Mutating a minibinder against a pectinesterase inhibitor domain

A tryptophan stood out on the helical face of the target, a pectinesterase inhibitor domain-containing protein. An 85-residue minibinder lay against this face, mostly through its first helix. All structures and binding effects here were computed estimates and would need experimental confirmation.

Target: MRGLKPRELQAAKDCSFNMNDCVYQLERSIPELVQSGKLASRRDEFTWHVSNAQTWISAALTDQNTCLDMINNPSMDRKIKDSIRVWVFVASQVTSNALALVYQFAEKHS

Starting binder: MKKIKLKAKTVEEIIEIVKEFVKLSLELFEFQIIEGASKEEVLKKIKENPDYALAFHTAVSYDPDEGTLEIEVLSEEEILKLLSQ

In silico complex, binder last:
Amino acid sequence: MRGLKPRELQAAKDCSFNMNDCVYQLERSIPELVQSGKLASRRDEFTWHVSNAQTWISAALTDQNTCLDMINNPSMDRKIKDSIRVWVFVASQVTSNALALVYQFAEKHS
Amino acid sequence: MKKIKLKAKTVEEIIEIVKEFVKLSLELFEFQIIEGASKEEVLKKIKENPDYALAFHTAVSYDPDEGTLEIEVLSEEEILKLLSQ
């Protein structure tokens, strides 16, 4: 351990918990996208499943913003905050790209 | 930067790949921030399992005709620079 203060360690752990929820939201979007592919000829059902997937991928982005809010504390060391922001940025790039691809998928079927 | 191609026939396979990228980034986050690993130790971990480098991508494109996901990933030098911020 690099000698994080107790509040800094707790904030990092809370952020990790939110990032794990991000993985869960991505996981639960997969069955919806599977169903949308099976039901592509039924526009209303396709749209409903794709919309659910989009909602949950968007929730994954919200989890990342929640992590940023948890570390936005003047008492935390700036280098620790900056390091955590790098990792959240990396995850948000990935998640945003996924959401964009799902939107492109949805447009081609509408 | 490097370009990597992964097979993905469907949008759900793309999201599965993205989910794995997030999991890999979370593993490195926990290793560095919670476990206190140095930047050098993080880079060593990435070198030993290059799958971790996939978490450091800048652009993603999908070719539906080929069924491939093309990913632009940071080089080792670019990853080191990012981790040194």
């Amino acid at each position: 351990m690099r000698g994080l203060k107790p509040r800094e360690l707790q904030a990092a752990k809370d952020c990790s918990f939110n990032m794990n929820d991000c993985v869960y939201q991505l996981e639960r979007s997969i069955p919806e996208l599977v169903q949308s592919g099976k039901l592509a000829s039924r526009r209303d059902e396709f749209t409903w499943h794709v919309s659910n997937a989009q909602t949950w991928i968007s929730a994954a982005l919200t989890d990342q913003n929640t992590c940023l809010d948890m570390i936005n504390n003047p008492s935390m060391d700036r280098k620790i905050k900056d390091s955590i922001r790098v990792w959240v940025f990396v995850a948000s790039q990935v998640t945003s790209n996924a959401l964009a691809l799902v939107y492109q998928f949805a447009e081609k079927h509408s | 930067m490097k370009k990597i191609k992964l097979k993905a026939k469907t949008v759900e396979e793309i999201i599965e790949i993205v989910k794995e990228f997030v999991k890999l980034s979370l593993e490195l986050f926990e290793f560095q921030i919670i476990e206190g690993a140095s930047k050098e130790e993080v880079l060593k971990k990435i070198k030993e399992n290059p799958d971790y480098a996939l978490a450091f991508h800048t652009a993603v494109s999908y070719d539906p005709d080929e069924g491939t996901l093309e990913i632009e990933v940071l080089s080792e030098e670019e990853i080191l620079k990012l981790l040194s911020q």

Every mutation was made in the binder. Each mutant was compared with the reference, the best design so far, and mutations were carried forward only where stated.

K to Y at position 19 left the predicted hold neither firmer nor looser than the reference's. Tyrosine still lay against target V23, L26 and E27 but gave up the salt bridge to E27, which therefore seemed dispensable.

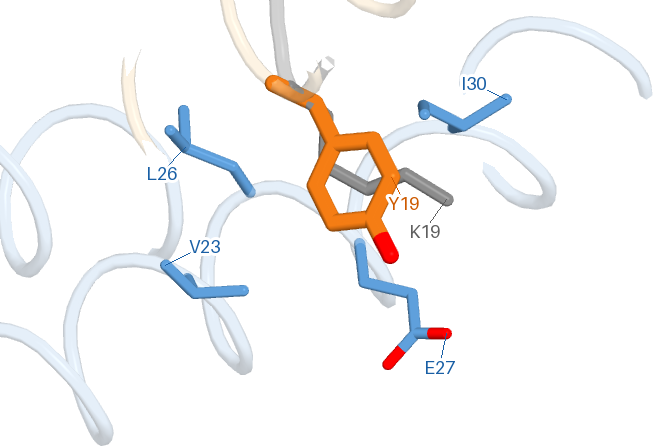
K to Y at 19 beside target V23, L26 and E27, with the old side chain gray, the new one orange and the target blue. Throughout, dashed lines are the polar contacts of just the one model drawn; the discussion ignores those that don't recur across predictions.

L to F at position 28, V to F at 42 and P to L at 64 likely made the binder neither tighter nor looser. F28 met target W87 as leucine had, F42 made no lasting contact, and L64 reached target L101 without evident benefit.

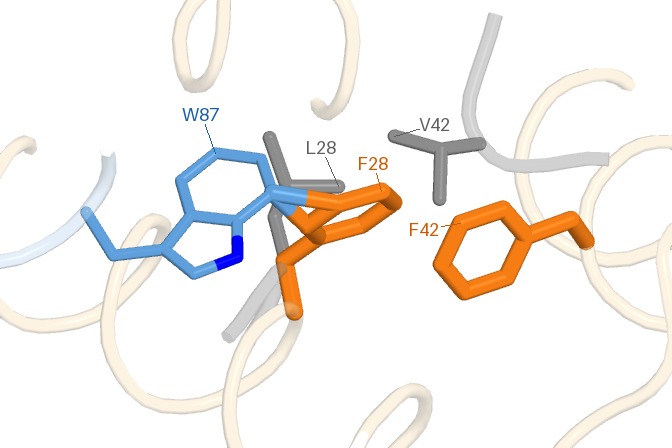
L to F at 28 and V to F at 42, with target W87.

With I to L at position 15, the binder was predicted to perform like the reference. Leucine lost target V102 but kept I30, L33, I57 and A98, so this hydrophobic patch apparently accepted either shape.

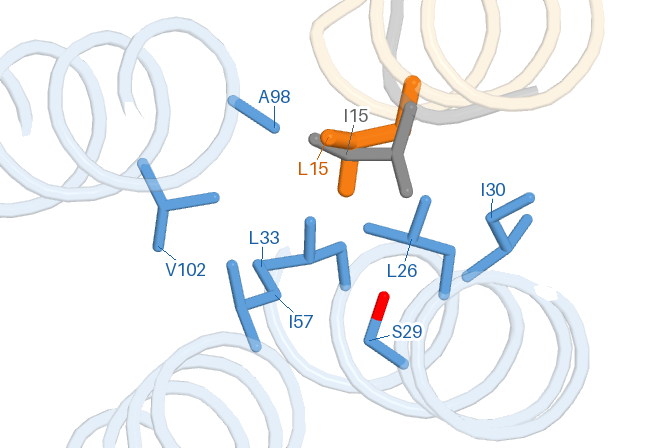
I to L at 15 among target I30, L33, I57, A98 and V102.

Upon L to Y at position 26, F to L at 29 and L to Y at 82, the modelled complex formed as readily. Both tyrosines kept their predecessors' partners. L29 retained target W87 but lost C15, S16 and I84, with no net cost in this combination.

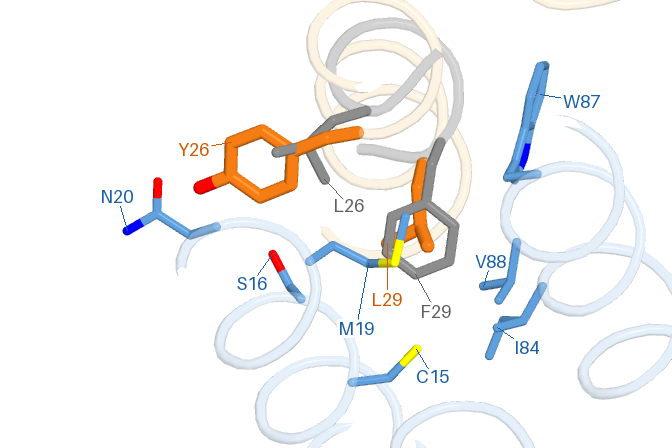
F to L at 29 and L to Y at 26, with target S16, M19, N20 and W87.

Judged against the reference, F to Y at position 21 left the computed grip unchanged. The ring now only grazed target V94, while binder V60 picked up that residue.

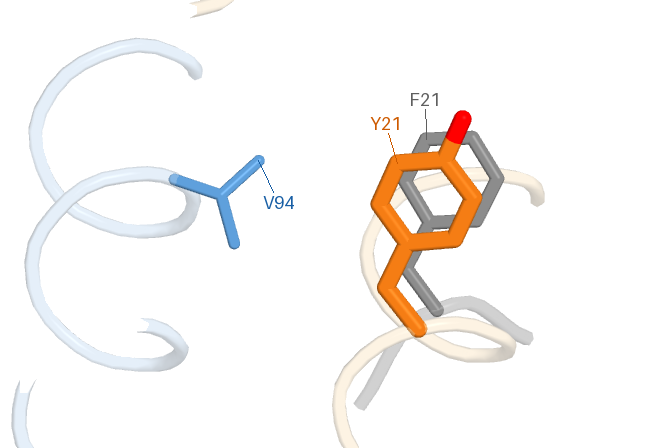
F to Y at 21 near target V94.

S to Y at position 25, L to N at 26 and L to M at 28 likely left affinity where it was. Y25 reached target M19, W87 and V88, hydrogen bonding to the V88 backbone. N26 traded some packing for hydrogen bonds to target N20 and the M19 backbone, and M28 stayed on target W87. The new bonds may only have repaid the cost of displacing water.

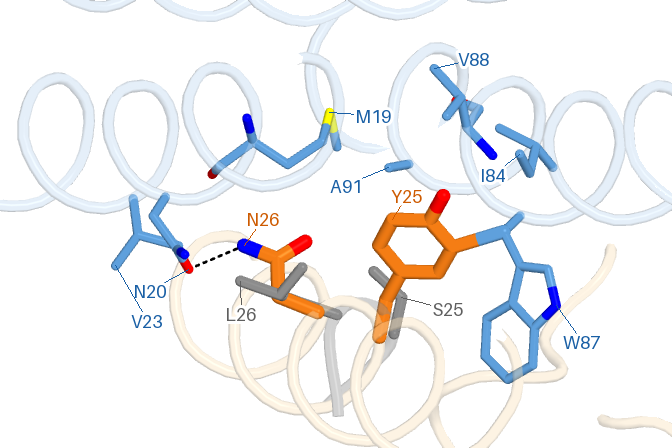
L to N at 26 and S to Y at 25, with target M19, N20, W87 and V88.

Given I to R at position 15, L to Y at 28 and Q to L at 85, the binder was predicted to underperform the reference by far. Of isoleucine's hydrophobic partners, arginine kept only target I30. Y28 stayed on target W87, and L85 settled against target V86. A charge at the nonpolar patch was the likeliest cause, though it was not tested alone.

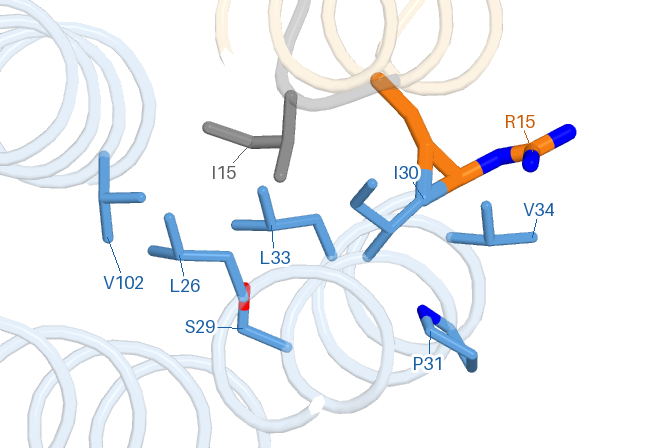
I to R at 15, with target I30, L33 and V102.

After K to R at position 19, E to R at 30 and L to F at 82, the complex was expected to form as readily. R19 preserved the salt bridge to target E27, R30 hydrogen bonded to target N20 in place of S16, and F82 touched target W87 as well as V86. These were largely like-for-like exchanges.

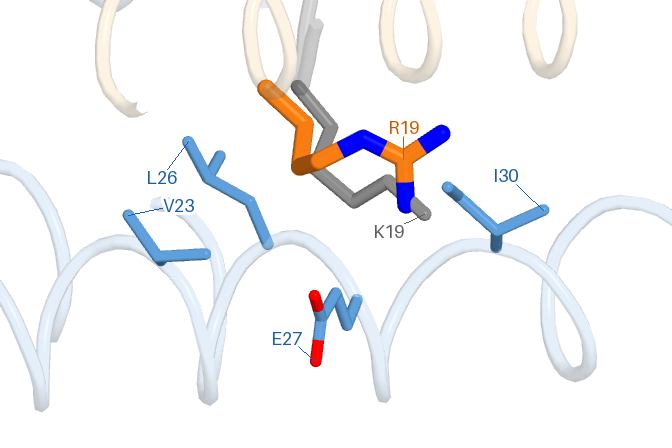
K to R at 19 beside target V23, L26 and E27.

E to K at position 12 and F to V at 29 gave a looser predicted hold than the reference. K12 exchanged target L33 for I30, V29 kept only target W87, and binder Q32 lost its hydrogen bond to that tryptophan. Leucine at 29 had shed the same partners harmlessly, so valine's smaller size, its poorer fit to a helix or the charge reversal at 12 may have mattered.

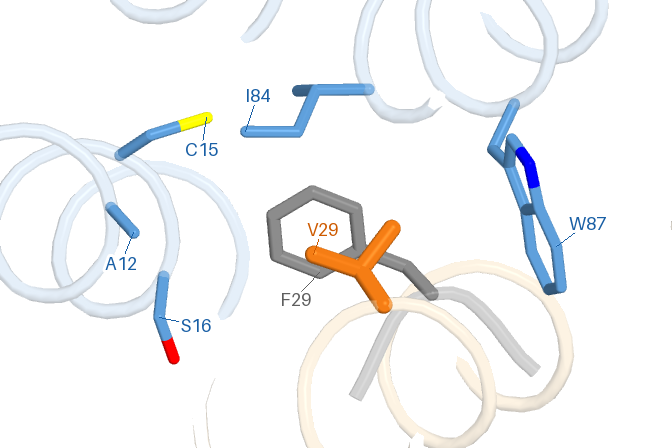
F to V at 29, with target C15, S16, I84 and W87.

F to E at position 21, E to F at 30 and Q to R at 32 likely made binding neither tighter nor looser. E21 still touched target V94. Hydrogen bonds to target S16 and W87 disappeared, though R32 lay against W87 and bonded backbone to backbone with target M1. Neither lost bond appeared essential.

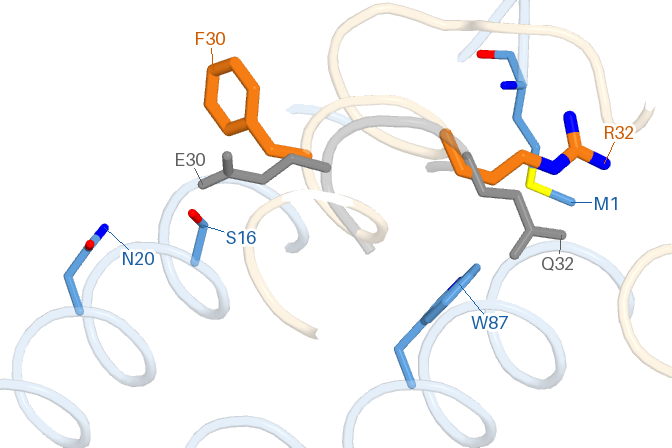
Q to R at 32 and E to F at 30, with target M1, S16 and W87.

Carrying F to Q at position 21 and F to Y at 29, the binder was predicted to outperform the reference. Q21 stayed against target V94. Y29 kept the ring's contacts with target C15, S16, I84 and W87, and added packing on A12 and a hydrogen bond to its backbone. The added hydroxyl plausibly helped, although neither mutation was isolated. This mutant became the reference.

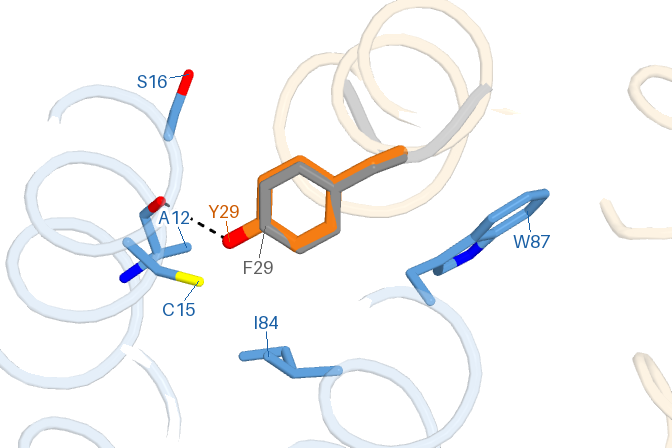
F to Y at 29, with target A12, C15, S16, I84 and W87.

Upon K to H at position 19 and L to D at 28, the modelled complex formed as readily as the new reference. H19 added target I30 to lysine's partners, while D28 let go of target W87. Both positions again looked permissive.

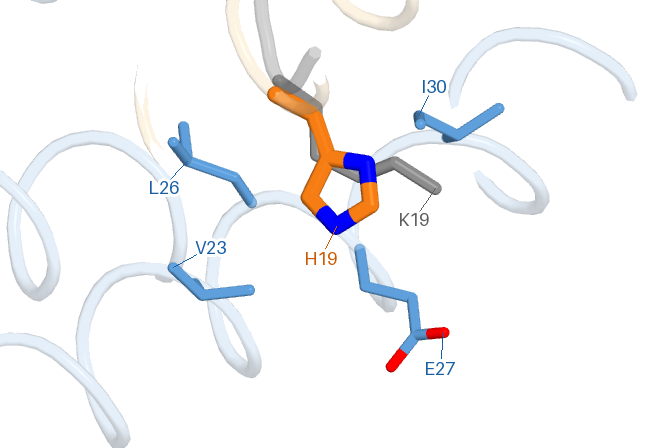
K to H at 19, with target V23, L26, E27 and I30.

Judged against the reference, V to F at position 22, V to I at 42 and H to Q at 57 gave a firmer computed hold. F22 reached beyond target V23 and L26 to M19, C22 and A91. I42 drew back from target W87, and Q57 kept histidine's contact with target V94 and hydrogen bond to N97. All three mutations entered the reference.

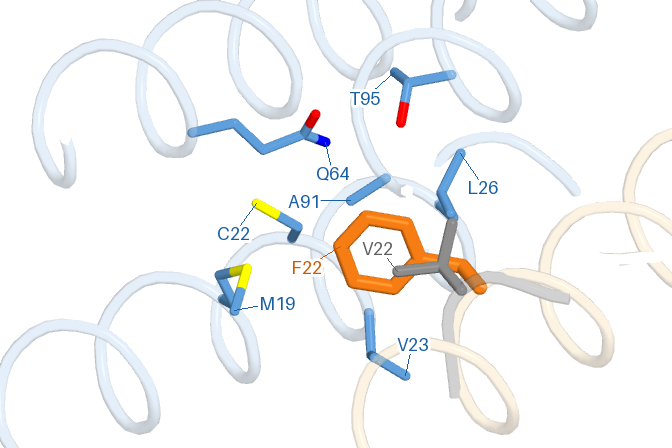
V to F at 22, with target M19, C22, V23, L26 and A91.

F to V at position 22, a reversion, likely made the binder tighter still. Valine gave up target M19, C22 and A91, kept V23 and L26, and touched V94. The ring may have been too bulky despite its wider reach. The preceding gain thus traced to I42, Q57 or both, though their contacts did not explain it. This mutant became the reference.

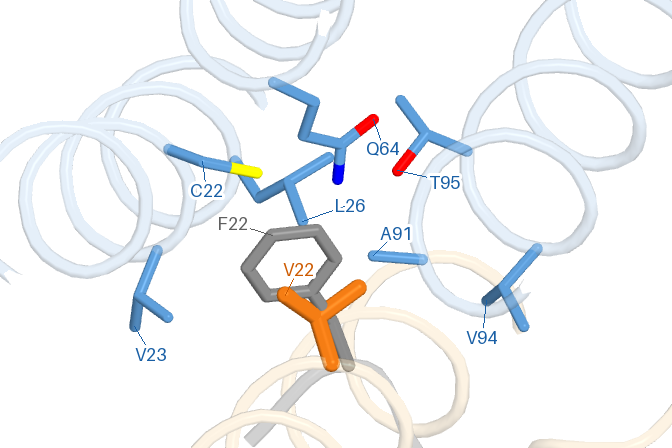
F to V at 22, with target V23, L26 and V94.

With I to L at position 15 and L to E at 69, the binder was predicted to underperform the reference. L15 exchanged target V102 for I57 and A98, and E69 lost leucine's faint contact with target L101. Since L15 alone had been neutral in the starting design, suspicion fell on the glutamate, which may have unsettled the binder's own strand.

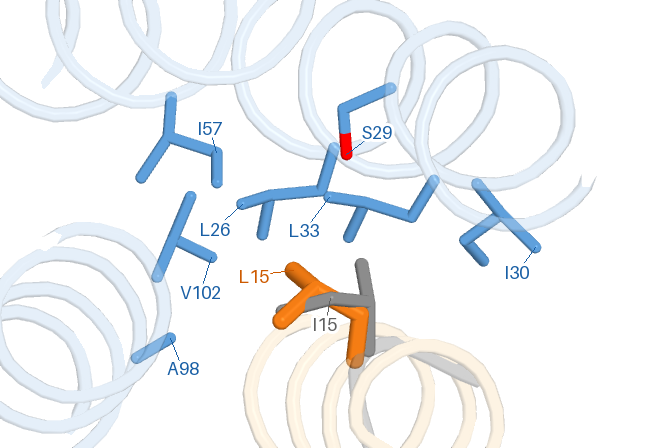
I to L at 15, with target I30, L33, I57, A98 and V102.

After V to A at position 22 and Q to L at 32, the complex was expected to form far less readily. Alanine lost target V94 and scarcely reached V23 and L26. L32 touched target M1 instead of hydrogen bonding to W87. Earlier mutants had tolerated losing that bond, so underfilling at 22 seemed the likelier cause.

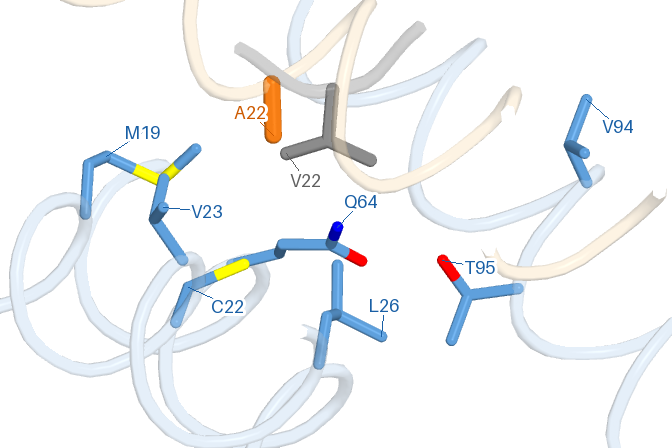
V to A at 22, with target V23, L26 and V94.

E to Q at position 12, A to G at 55 and A to V at 59 gave a much looser predicted hold. Q12 kept target L33 and V34, G55 remained marginal, and the V59 backbone hydrogen bonded to target N97. Binder V22 lost target V94, but the contacts did not account for so large a drop. Glycine may have weakened its helix.

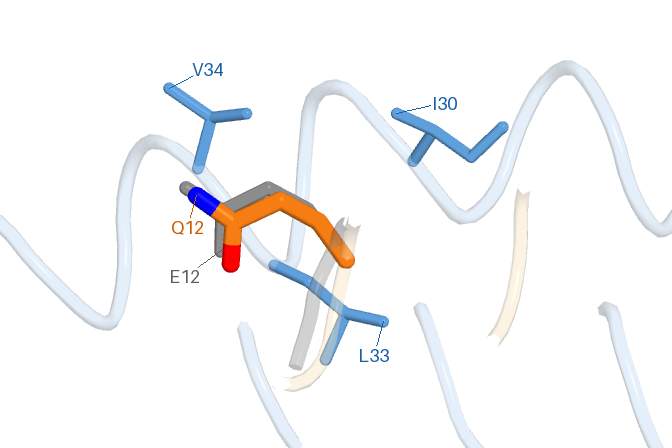
E to Q at 12, with target I30, L33 and V34.

The best design carried Q21, Y29, I42 and Q57, with V22 restored, and was predicted to bind far better than the start.

Final binder: MKKIKLKAKTVEEIIEIVKEQVKLSLELYEFQIIEGASKEEILKKIKENPDYALAFQTAVSYDPDEGTLEIEVLSEEEILKLLSQ

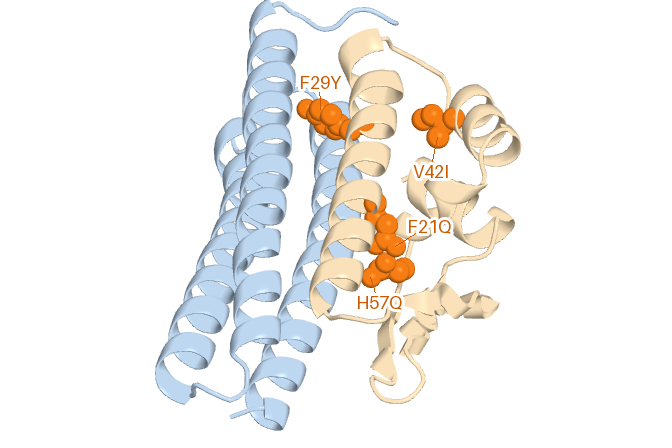
The final complex, with the target pale blue, the binder pale orange and side chains that differ from the start as orange spheres.

The predictions favored a binder helix with hydrophobic side chains sized to this face: isoleucine or leucine at binder position 15 against target I30 and L33, and valine at 22 against target V23, L26 and V94. Around target W87, the best design used binder I33 and Y29, the tyrosine also bonding to the target A12 backbone. Binder Q57 supplied a polar partner for target N97. Binder positions 19, 21, 26, 28 and 30 accepted varied chemistry, and extra contacts alone did not ensure a gain.

The predictions argued against phenylalanine at binder position 22. Less certainly, because these mutations came with others, they discouraged arginine at 15, alanine at 22, valine at 29, glycine at 55, valine at 59, glutamate at 69 and replacing the binder's E12.